Interviewer: The target is zinc finger protein 40 from Cacopsylla melanoneura.

Target sequence: MLILFSERINYTCVHCNALATNDIESVISHCKTCVRMPRENPYRSKFVCNQCTYATYTGALIKSHIFQHYGIKPFHCDVCKQDFTLKCNLNKHLREKHNFQTS

Starting minibinder: PSRRESLEAFKRQVELIQNMDHLSEPARLMRIMDIMQSILIRHGLKFDFEEIDVESDNAFDQLVDRLEQALNQ

Designer: All structures and effects on binding here are computational predictions, not measurements.

Interviewer: What does M30D do in the binder's second helix?

Designer: It is predicted to boost binding and becomes the baseline. Methionine rests against the target's Thr56, Tyr57 and Leu61. Aspartate instead forms a salt bridge with target Arg44 and hydrogen bonds to Tyr54 and Thr56, suggesting that a carboxylate makes better use of this polar, positively charged patch.

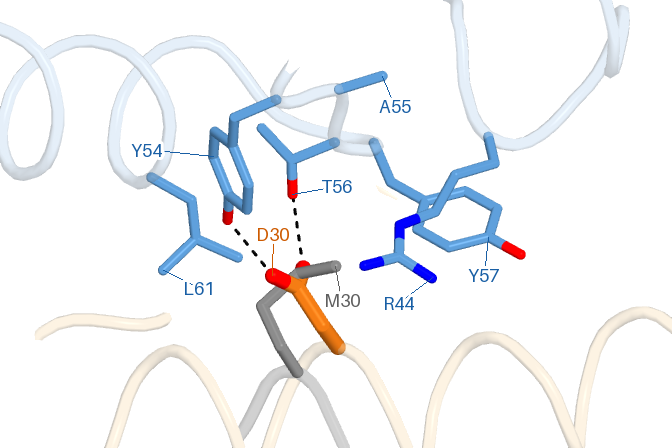
M30D near target Arg44, Tyr54 and Thr56, with the old side chain gray, the new one orange and target residues blue. In every panel, a dashed line is a polar contact in that particular model; only those that persist from model to model count as bonds in the text.

Interviewer: How about R4E with E50D?

Designer: Predicted binding is about the same, so the baseline stays. Position 4, in the first helix, has no lasting target contact either way. In the binder's loop, Asp50 keeps glutamate's contact with target Phe47 and its hydrogen bond to the Gly59 backbone, while trading Thr58 for a salt bridge with Lys46. The shorter acid seems an adequate substitute.

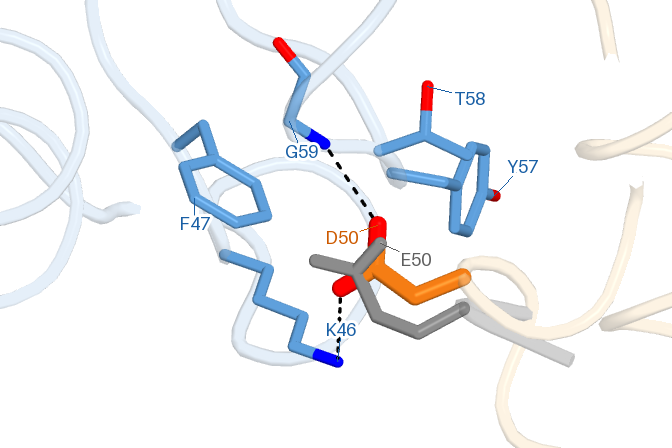
E50D beside target Lys46, Phe47 and Gly59.

Interviewer: And R28W, V54Q and D57H together?

Designer: That variant is expected to be a much weaker binder, and it has no reliable placement on the target. In the baseline, binder Val54 touches target Leu61 and binder Asp57 pairs with target Arg95. Losing those could outweigh removing binder Arg28's positive charge near target Lys92, but the effects cannot be separated.

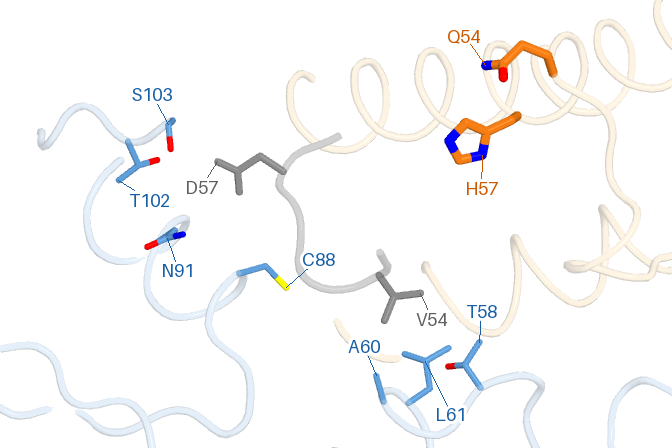
D57H and V54Q overlaid on the earlier pose, near target Ala60, Leu61 and Asn91.

Interviewer: What happens with P26D alone?

Designer: It is computed to be neutral and is not kept. Early in the second helix, aspartate preserves proline's contact with target Leu61 and adds a hydrogen bond to Ser64. Other shifts may offset that: binder Val54 leaves target Leu61, and binder Asp21 approaches the similarly charged target Glu96.

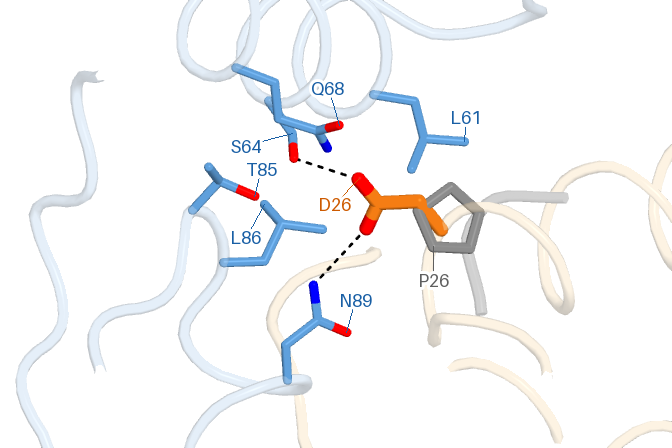
P26D with target Leu61, Ser64 and Asn89.

Interviewer: What about S24E and E25H?

Designer: The pair outperforms the baseline in silico, and both are carried forward. Binder Glu25 only grazes target Cys88 and Asn89, whereas the histidine ring settles against Cys88. Glu24, in the preceding loop, makes no persistent contact. Closer packing may explain the gain, though neither mutation is tested alone.

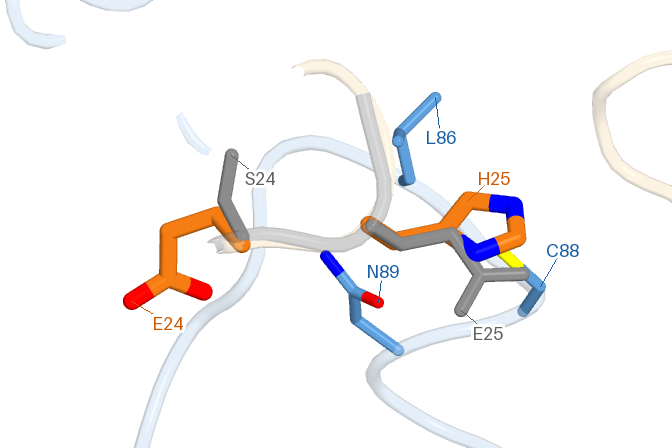
E25H and S24E near target Leu86, Cys88 and Asn89.

Interviewer: How does D30Q with S38D fare?

Designer: It is expected to hurt, so the baseline holds. Binder Gln30 still hydrogen bonds to target Thr56, but the neutral amide gives up the Arg44 salt bridge and the bond to Tyr54. Packing around target Leu61 also thins. Position 38 has no regular target contact, making the lost charge at 30 the likelier cause.

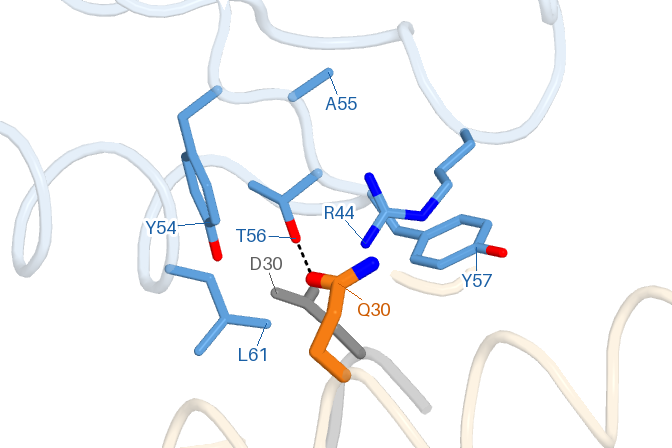
D30Q among target Arg44, Tyr54, Thr56 and Tyr57.

Interviewer: Suppose the mutations are M33Y, I41L and D57V.

Designer: They are predicted to diminish binding sharply. Binder Tyr33 retains methionine's contacts with target Tyr57 and Leu61 and adds Thr58. However, Leu41 loses isoleucine's contact with target Tyr43, Val57 cannot form a salt bridge with target Arg95, and binder Asp48 parts from target Lys46. Those losses plausibly outweigh the added packing.

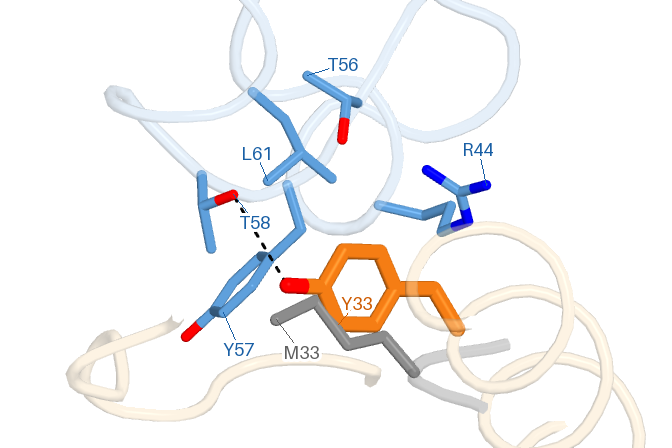
M33Y against target Tyr57, Thr58 and Leu61.

Interviewer: What about F49R, E50I and E55Q in the loop?

Designer: The variant underperforms badly in silico, with no dependable bound arrangement. In the baseline, binder Phe49 lies against target Tyr57, Glu50 bonds to target Gly59's backbone, and Glu55 touches target Leu86. Arginine puts a charge in place of an aromatic ring, and isoleucine's side chain cannot hydrogen bond, so either could contribute.

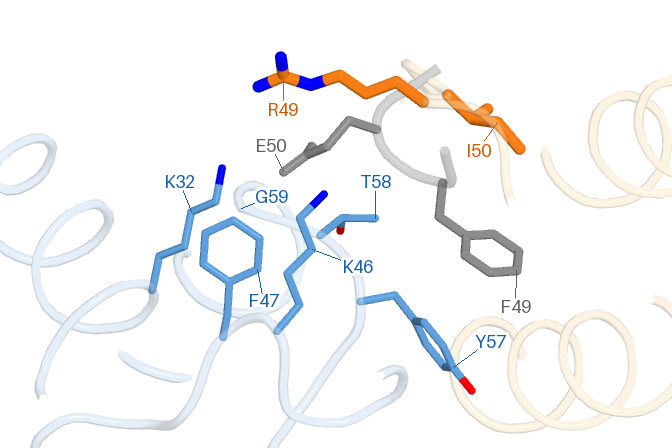
E50I and F49R superimposed on the earlier pose, near target Phe47, Tyr57 and Gly59.

Interviewer: And P26E, D30A and E50K?

Designer: These are computed to be strongly unfavorable, leaving the binder's position uncertain. Ala30 lacks the carboxylate that pairs with target Arg44, and Lys50 reverses the charge near target Lys46. Both are plausible causes, while the part played by Glu26 is unknown.

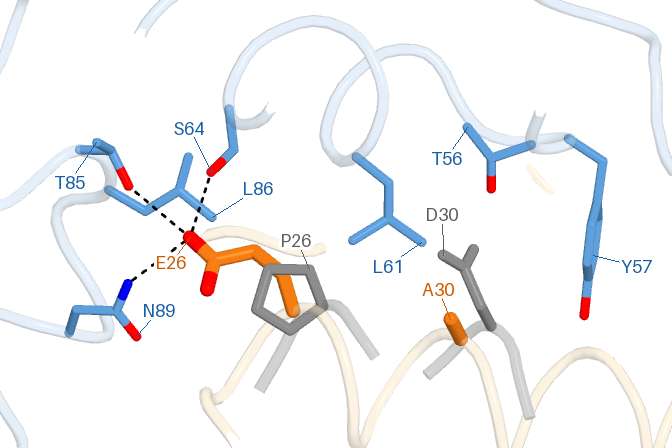
P26E and D30A with target Thr56, Leu61 and Ser64.

Interviewer: What comes of combining D34S and E50D?

Designer: A far weaker binder is expected. In the second helix, Ser34 hydrogen bonds to target Arg44 and Tyr57 but lacks aspartate's salt bridge to Arg44. Binder Asp50 still reaches the backbone of target Gly59. Since E50D is tolerated alongside R4E, suspicion falls on the missing charge at 34.

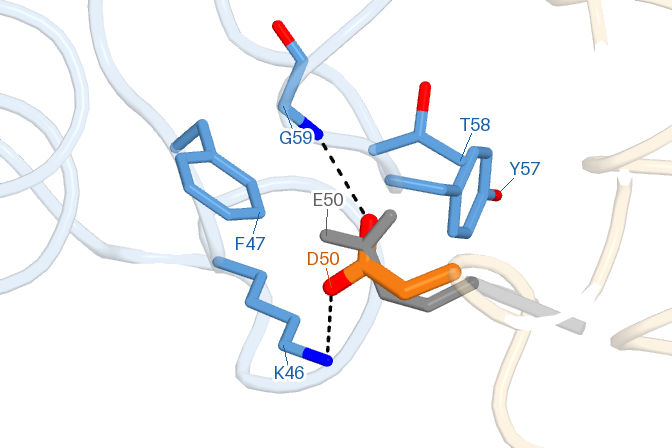
E50D near target Lys46, Thr58 and Gly59.

Interviewer: How about P26M with E50L?

Designer: That is expected to hurt considerably. Binder Met26 contacts target Leu61, Ser64 and His65, where proline meets Leu61 and Leu86. Binder Leu50 touches target Lys46 but abandons Phe47, Thr58 and the Gly59 hydrogen bond. Hydrophobic contact may be a poor replacement for that bond, although methionine could share the blame.

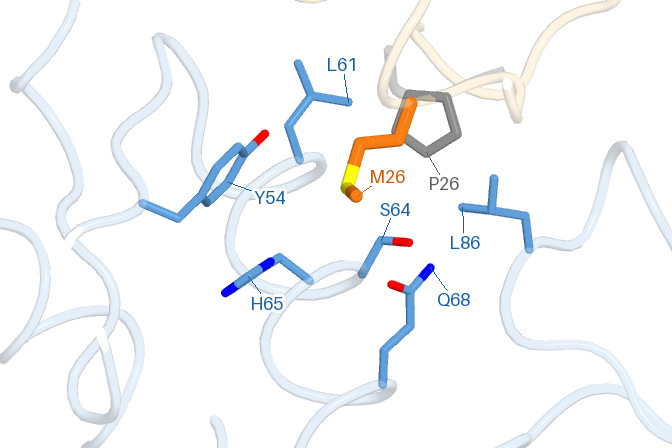
P26M beside target Leu61, Ser64 and His65.

Interviewer: What does E55D do by itself?

Designer: It performs about equally in silico, so Glu55 stays. The shorter loop residue still touches target Leu86 and adds hydrogen bonds to the backbone of Lys87 and Cys88. The contacts do not explain why this brings no gain.

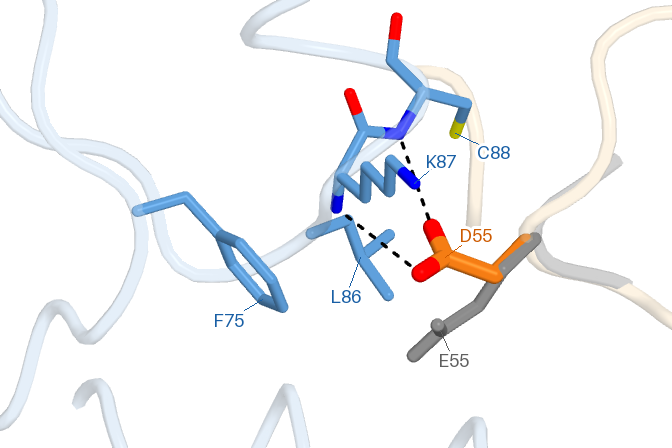
E55D with target Leu86, Lys87 and Cys88.

Interviewer: And L29W paired with E50L?

Designer: It is predicted to diminish binding greatly, and no trustworthy complex emerges. Leu50 again removes the acid that bonds to target Gly59. Tryptophan might also be too bulky where binder Leu29 meets target Leu61.

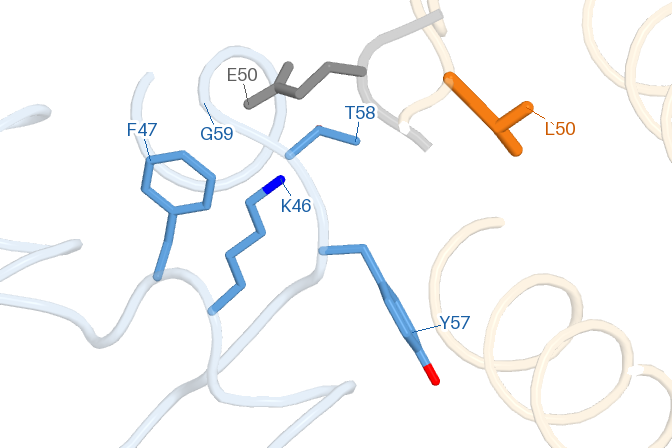
E50L mapped onto the earlier pose, beside target Phe47, Thr58 and Gly59.

Interviewer: What about I41W and E50A?

Designer: The combination is computed to be highly unfavorable. Despite its size, binder Trp41 fails to keep isoleucine's contact with target Tyr43. Ala50 merely brushes target Thr58, losing Phe47 and the Gly59 bond. Either loss could matter.

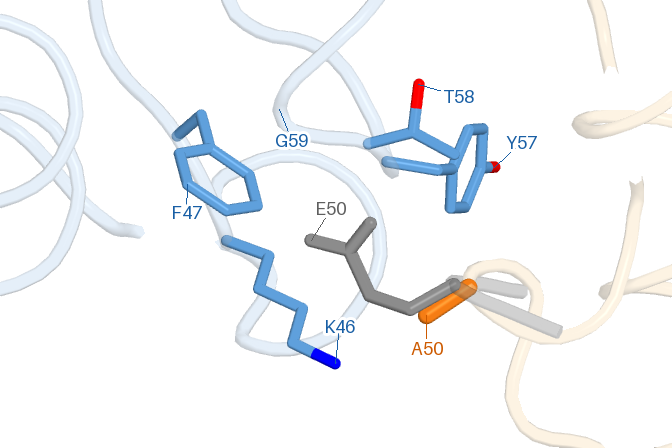
E50A near target Phe47, Thr58 and Gly59.

Interviewer: How do H25M, F49Y and E50K compare?

Designer: They underperform by a wide margin in silico, and the docking is too uncertain to read new contacts. Binder Lys50 may be repelled by target Lys46. But the variant also replaces the histidine touching target Cys88 and adds a hydroxyl to the ring touching target Tyr57, so the cause is unresolved.

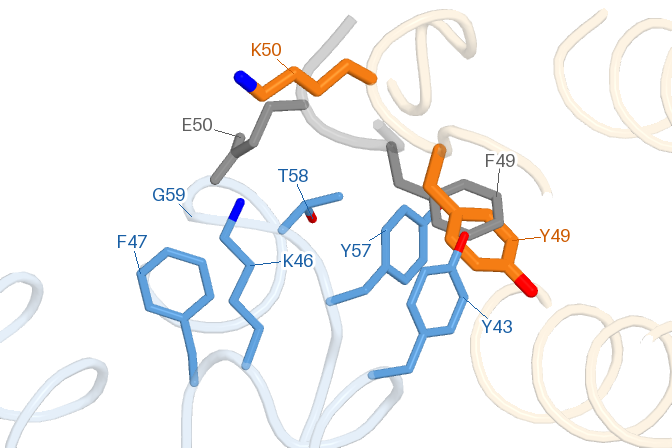
E50K and F49Y with target Lys46, Phe47 and Tyr57.

Interviewer: What happens with P26D, R28Q and R42Q?

Designer: This is expected to be a stronger binder and becomes the baseline. Where proline only rests against target Leu61 and Leu86, Asp26 hydrogen bonds to target Ser64 and Asn89 while keeping Leu86. Gln28 removes a positive charge near target Lys92, which gains a hydrogen bond from binder Leu23's backbone. Position 42 has no stable contact, and binder Asp30 loses its bond to target Tyr54. P26D alone is neutral on an earlier baseline, so the gain may reflect relieved repulsion or the mutations acting together.

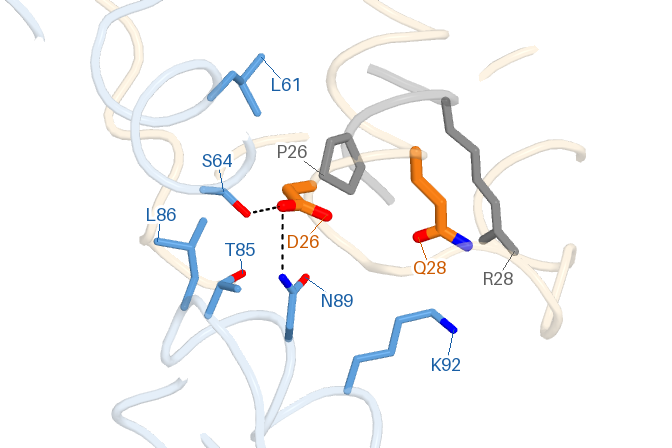
P26D and R28Q near target Ser64, Asn89 and Lys92.

Interviewer: And D34M with F49H?

Designer: They are predicted to diminish binding severely and are dropped. Binder Met34 touches target Arg44 but forfeits the salt bridge and the hydrogen bond to Tyr57. Binder His49 scarcely reaches that tyrosine, unlike phenylalanine, and binder Gln37 loses it too. The interface seems to loosen around Tyr57, though neither mutation is isolated.

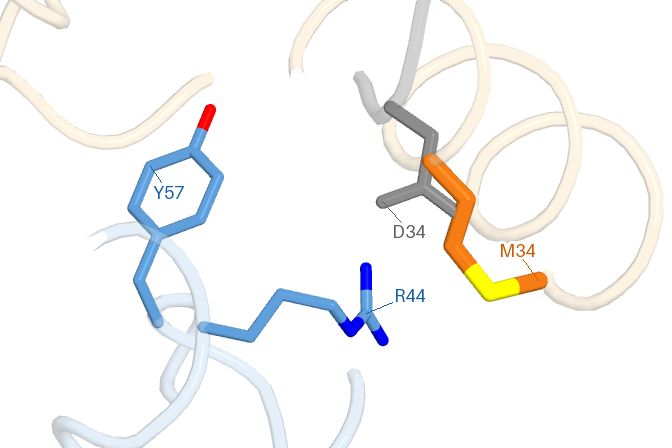
D34M beside target Arg44 and Tyr57.

Interviewer: Which design comes out best overall?

Designer: The one carrying S24E, E25H, P26D, R28Q, M30D and R42Q. It is expected to be a much stronger binder than the starting design, and its interface is predicted with confidence.

Its sequence: PSRRESLEAFKRQVELIQNMDHLEHDAQLDRIMDIMQSILIQHGLKFDFEEIDVESDNAFDQLVDRLEQALNQ

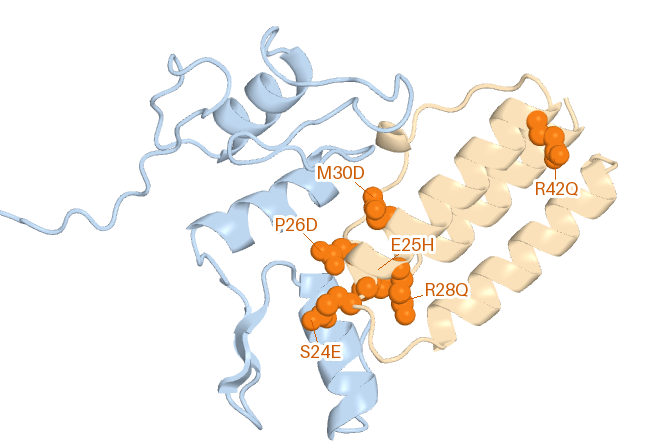
The final complex, with the target pale blue, the binder pale orange and side chains that differ from the start as orange spheres.

Interviewer: So what does this target want from a binder?

Designer: The predictions favor acids facing its basic residues, with hydrophobic packing alongside. In the binder's second helix, that means aspartates at 30 and 34 for target Arg44, Met33 against target Tyr57 and Leu61, and Ile41 against target Tyr43. Near the start of that helix, they favor His25 by target Cys88, Asp26 bonding to target Ser64 and Asn89, and neutral Gln28 near target Lys92.

In the binder's loop, they favor Phe49 against target Tyr57, Asp57 paired with target Arg95, and an acid at 50 for the backbone of target Gly59. Either glutamate or aspartate appears acceptable at 50 and 55.

The predictions argue against neutralizing positions 30, 34 or 57, replacing Ile41 or Phe49, and putting a hydrophobic or positive side chain at 50. Every variant lacking the acid at 50 falls far behind in silico. All of these warnings come from combined mutations, so the recurring patterns deserve more trust than any single attribution.